Side-chain replacements in a minibinder against Arabidopsis Dirigent protein 15

The starting design was an 84-residue minibinder that laid strand 4 and two helices against the strands and loops of Dirigent protein 15 from Arabidopsis thaliana.

Target sequence: RHESYYGNTKPAKLNEEKVTRVRFYLHDTLSGQNPTAVRIAHANLTGGSASPVGFGSLFVIDDPLTVGPEKHSKEIGNGQGMYVSGCKDLSKFTIVMYADLAFTAGKFNGSSISIFSRNPVAEEVGEREIAIVGGRGKFRMARGFVKVKTNKIDMKTGDAVLRYDATVYHY

Starting design: MTVSATIDGVRVTVTVDEDRYTFVLEARTPDGRPVRMRFRYARDSPDLQDALLIAMRGAKRLLDIPLDTIARLSDAIQRGLDAA

Binder helix 1 supplied salt bridges to target D28 and hydrophobic packing around them. Strand 4 ran past target F93 and A122, while helix 2 rested on target M155. All structures and binding effects here came from computation, with none measured. Replacements always refer to the binder, and each candidate was compared with the parent sequence, meaning the best design up to that point.

1. L62A shortened a helix 1 leucine that touched target G54 and F93 and made a backbone hydrogen bond to target R39. Binding dropped sharply, per model. No reliable pose emerged, suggesting that the leucine's bulk helped seat the helix.

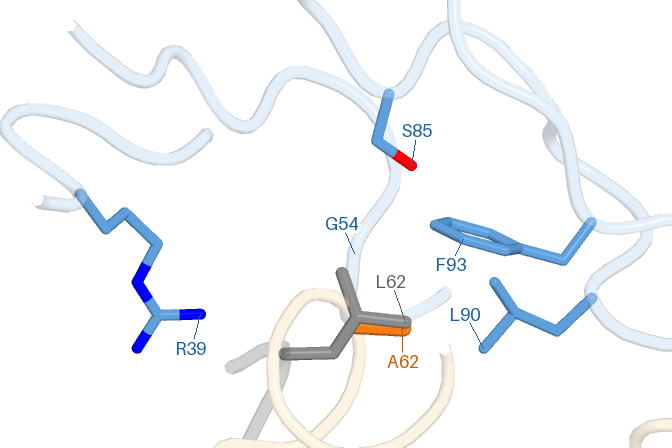
L62A near target R39, G54 and F93, with the old side chain gray, the new one orange and target residues blue. These views use one predicted model apiece and draw its polar contacts as dashes; the description keeps to bonds found in a majority of the models.

2. R61K and L67D were combined with L62A. R61 had bonded to target D28 and Y83 and touched L30 and F59; L67 had touched target S31, T157 and G158. According to the prediction, this candidate bound worse than the parent sequence. Its placement was again uncertain, and losing L62 may have been enough to explain that.

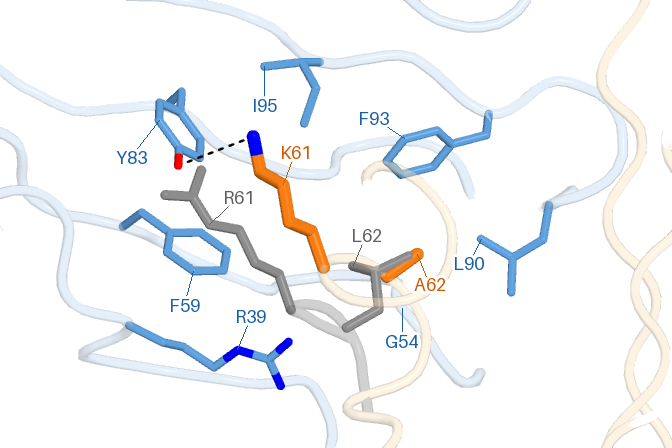
R61K and L62A near target R39, F59, Y83 and F93.

3. M37S and P46S replaced a strand 4 methionine lying on target F93 and a loop proline lying on target V125 and G126. Following these replacements, the binder was expected to bind much more weakly. It had no dependable pose. Small polar serines probably covered these nonpolar surfaces poorly, though neither was tested alone.

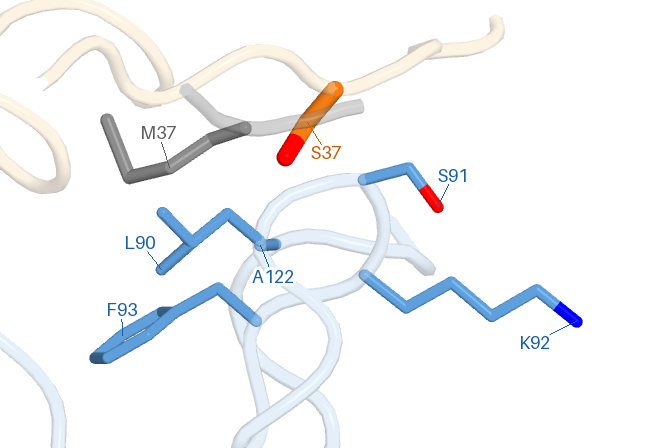
M37S near target L90, S91 and F93.

4. D50H and R61M changed helix 1, where D50 had no stable contact and R61 paired with target D28. Together they appeared to improve predicted binding, and both were carried forward. H50 hydrogen-bonded to the backbone of target T150, while M61 gave up the salt bridge and lay against target L30, F59 and Y83. The gain could have come from the new bond, from methionine suiting that largely nonpolar patch, or from both.

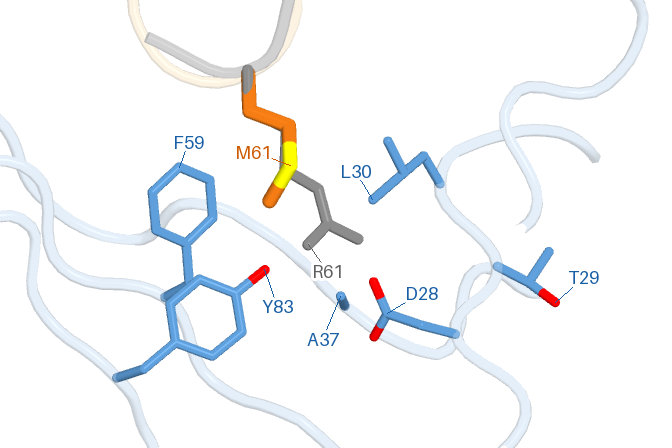
R61M near target D28, L30, F59 and Y83.

5. P34T, H50Q and M61K replaced a strand 4 proline that grazed target loop residues 50 to 53, the histidine bonded to target T150, and the methionine on target L30, F59 and Y83. Modelled binding dropped. T34 added hydrogen bonds to the loop, Q50 kept the histidine's bond, and K61 restored the salt bridge to target D28. However, binder P46 left target V125 and G126, and binder I54 left target T150. The added polar contacts may not have repaid the lost packing.

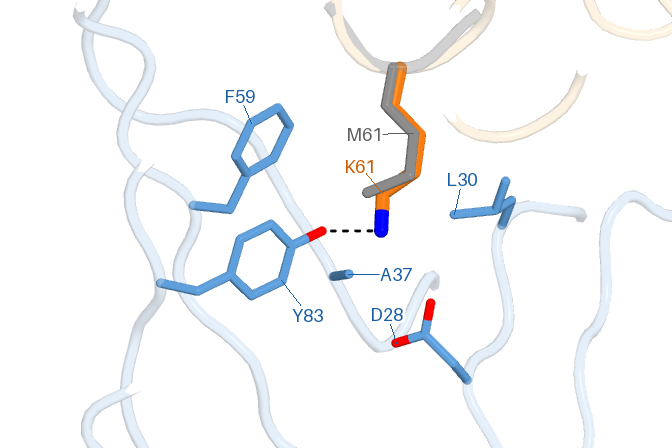
M61K near target D28, L30, F59 and Y83.

6. L53V and I70L altered residues on helices 1 and 2 that both touched target M155, with L53 also reaching target I153. The prediction had this candidate binding far worse than the parent sequence. It could not be placed reliably. Both replacements stayed hydrophobic, so side-chain shape, or valine's weaker preference for helices, may have mattered.

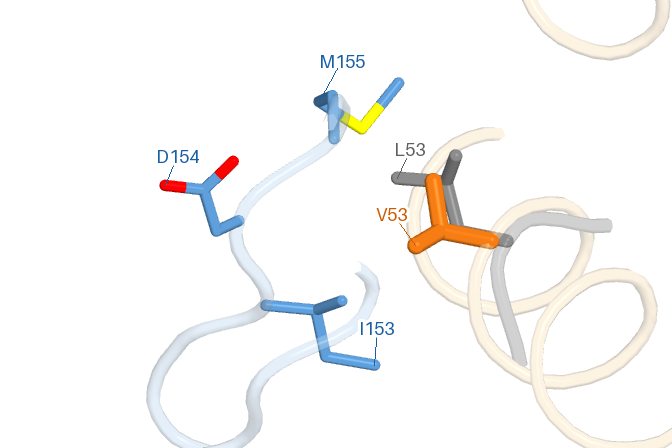
L53V near target I153 and M155.

7. G58F put a ring on a helix 1 glycine that had no lasting target contact. Following this replacement, the binder was predicted to bind more strongly, and F58 joined the parent sequence. The ring settled against target F93 and V121, probably filling hydrophobic space that glycine had left empty. Removing a glycine may also have steadied the helix.

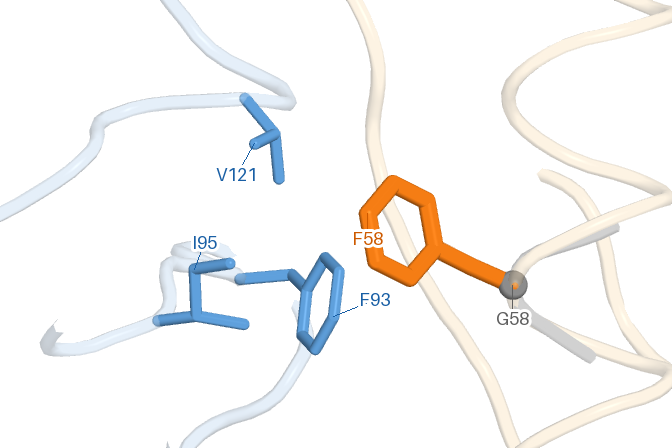
G58F near target F93, I95 and V121.

8. P34T and V35L changed strand 4, and A76E changed helix 2. P34 had brushed target V53, V35 had brushed target V53, G54 and L90, and A76 had no regular partner. The trio appeared to improve computed binding slightly, and all three were kept. T34 formed a backbone hydrogen bond with target V53, plausibly because threonine has the amide hydrogen that proline lacks. L35 still made only glancing contact and E76 stayed clear, but their contributions were not isolated.

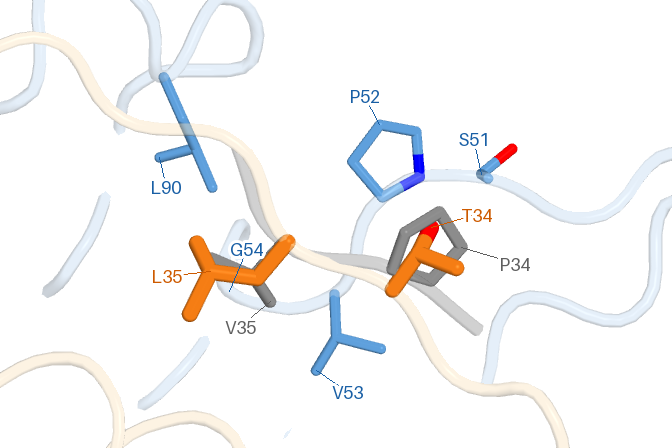
P34T and V35L near target P52, V53 and L90.

9. V12A, F39L and S74V came next. V12 in strand 2 had no stable target contact, F39 in strand 4 touched target F93 and A122, and S74 in helix 2 touched target M155. Binding fell steeply, per model. L39 reached target A122 and V125 but not F93, and V74 only grazed target M155. Losing the aromatic ring was a plausible cause, although A12 might also have weakened the binder's fold.

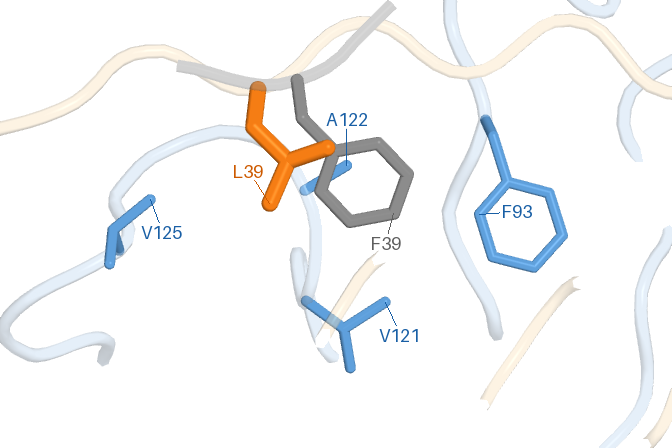
F39L near target F93, A122 and V125.

10. L53I, M56W and M61F all lay in helix 1. L53 had touched target I153 and M155, M56 had skimmed target M155, and M61 had covered target L30, F59 and Y83. According to the prediction, this candidate bound far worse than the parent sequence. I53 kept its partners, W56 found none, and F61 lost target Y83 while gaining A37 and a backbone bond to R39. Binder H50 also lost its bond to target T150, so the bulkier residues may have disturbed the helix's fit.

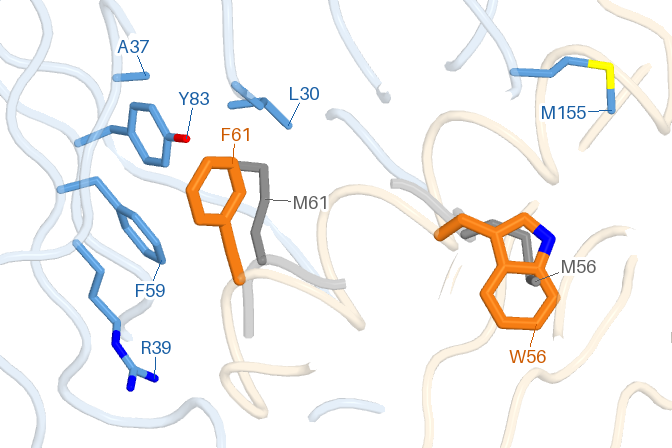
M61F and M56W near target L30, F59, Y83 and M155.

11. P46A trimmed the proline on target V125 and G126, and F58Y added a hydroxyl to the ring on target F93 and V121. Afterward, the binder was expected to bind about as strongly as before, and the parent sequence stayed. Y58 kept both ring contacts, while A46 lost the proline's. The loop contact seemed dispensable here, though new hydrogen bonds to the backbone of target S51 may have compensated.

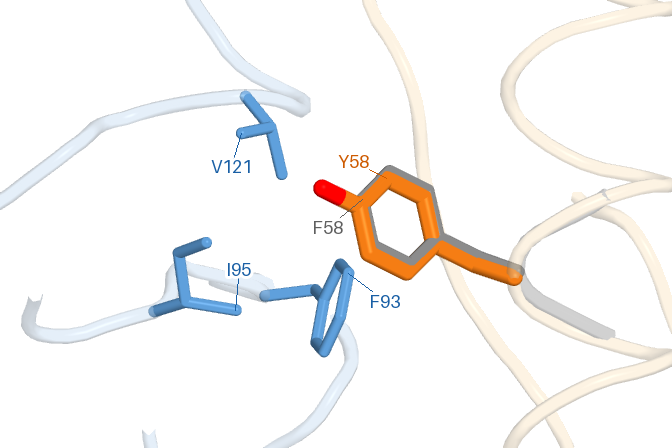
F58Y near target F93, I95 and V121.

12. R38M and F39L changed neighbors in strand 4 that touched target S91 and target F93 and A122, respectively. The pair appeared to impair modelled binding severely. M38 still met target S91, but L39 kept only target A122, and binder M37 also came off target F93. This second large loss involving F39L pointed toward leucine being a poor substitute, without proving it.

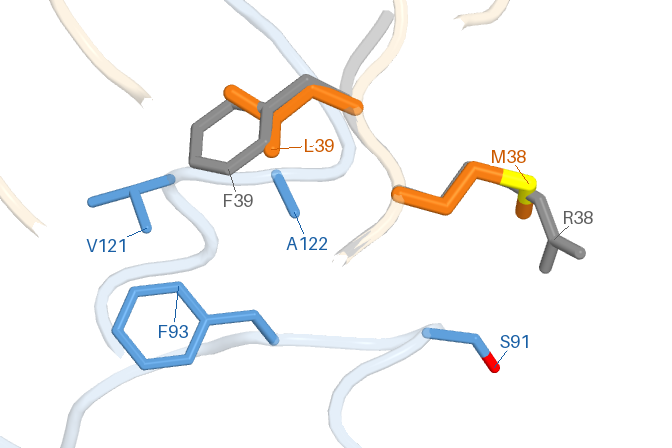
R38M and F39L near target S91, F93 and A122.

13. R40V and F58L replaced a strand 4 arginine, which touched target E123 and shared a backbone hydrogen bond with target A122, and the ring on target F93 and V121. Binding declined, per model. The binder shifted, V40 merely brushed target V125, and L58 lay on target F93 and A122. Backbone bonds to target A122 and V53 both disappeared, suggesting that strand 4 had slipped from its seat.

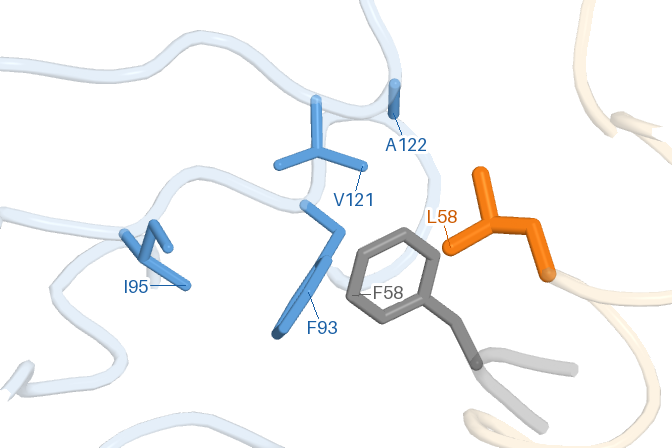
F58L near target F93, V121 and A122.

14. F39Y, H50Q and M61K altered the ring on target F93 and A122, the histidine on target T150, and the methionine on target L30, F59 and Y83. The prediction showed little difference from the parent sequence, which was retained. Q50 held target T150, and K61 bonded to target D28 and Y83. Y39 touched target A122 and V125 but not F93, just as L39 had in candidate 9. Aromatic bulk at binder position 39 may therefore have mattered more than that particular contact.

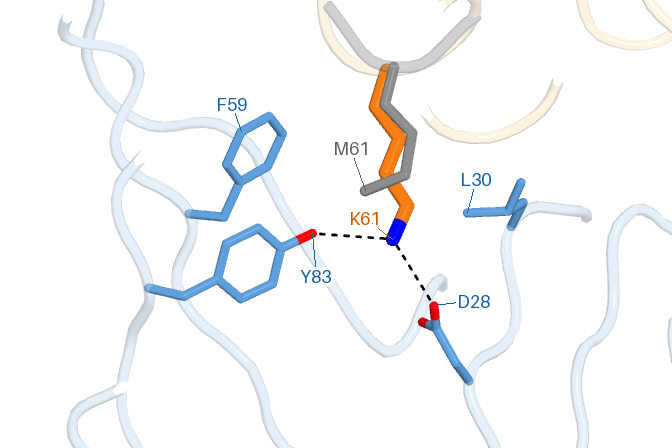
M61K beside target D28, F59 and Y83.

15. R57F, F58L and I70H changed both helices. R57 had formed a salt bridge with target D28, bonded to the backbones of target D28 and G158, and lain against target L30, I153 and A160. F58 had touched target F93 and V121, and I70 target M155. With these replacements, the binder was predicted to bind far more weakly. No trustworthy pose remained. Phenylalanine could not reproduce arginine's polar network, a likely cause, though the other replacements may have contributed.

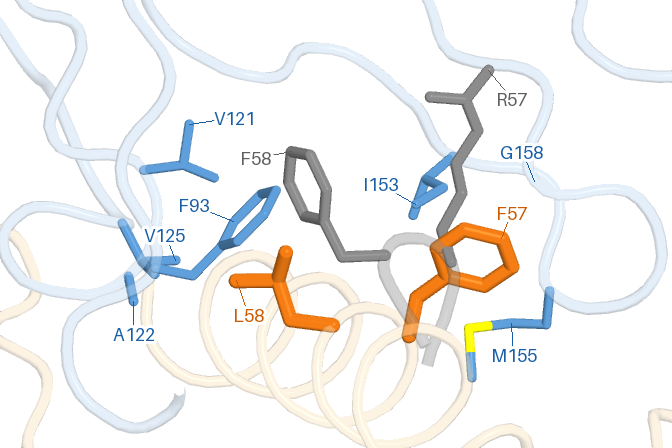
R57F and F58L near target F93, V121, I153 and G158.

The best design overall was candidate 8, carrying P34T, V35L, D50H, G58F, R61M and A76E. It was predicted to bind far better than the starting design, with moderate confidence in its modelled interface.

Final design: MTVSATIDGVRVTVTVDEDRYTFVLEARTPDGRTLRMRFRYARDSPDLQHALLIAMRFAKMLLDIPLDTIARLSDEIQRGLDAA

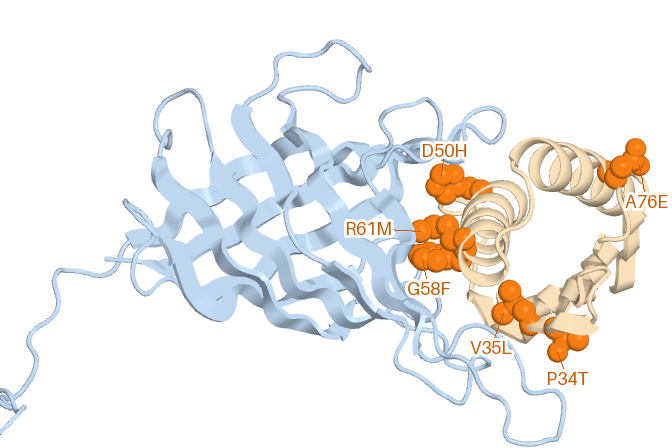
The final complex, with the target pale blue, the binder pale orange and side chains that differ from the start as orange spheres.

The predictions favored hydrophobic cover around target F93 from binder M37, F39, F58 and L62. The clearest evidence came from single replacements, which supported phenylalanine over glycine at 58 and leucine over alanine at 62. Tyrosine was tolerated at 39 and 58 in the combinations tried, whereas every candidate with leucine at either position fared worse.

Around that center, the favored binder kept R57 on target D28, L53 and I70 on target M155, a hydrogen-bonding side chain at 50 facing target T150, and methionine at 61 on target L30, F59 and Y83. T34 and R40 tied strand 4 to the target backbone. Although most evidence came from grouped replacements, the predictions argued against shrinking the central hydrophobic residues, adding large rings at 56 and 61 together, or assuming that an extra salt bridge would strengthen binding.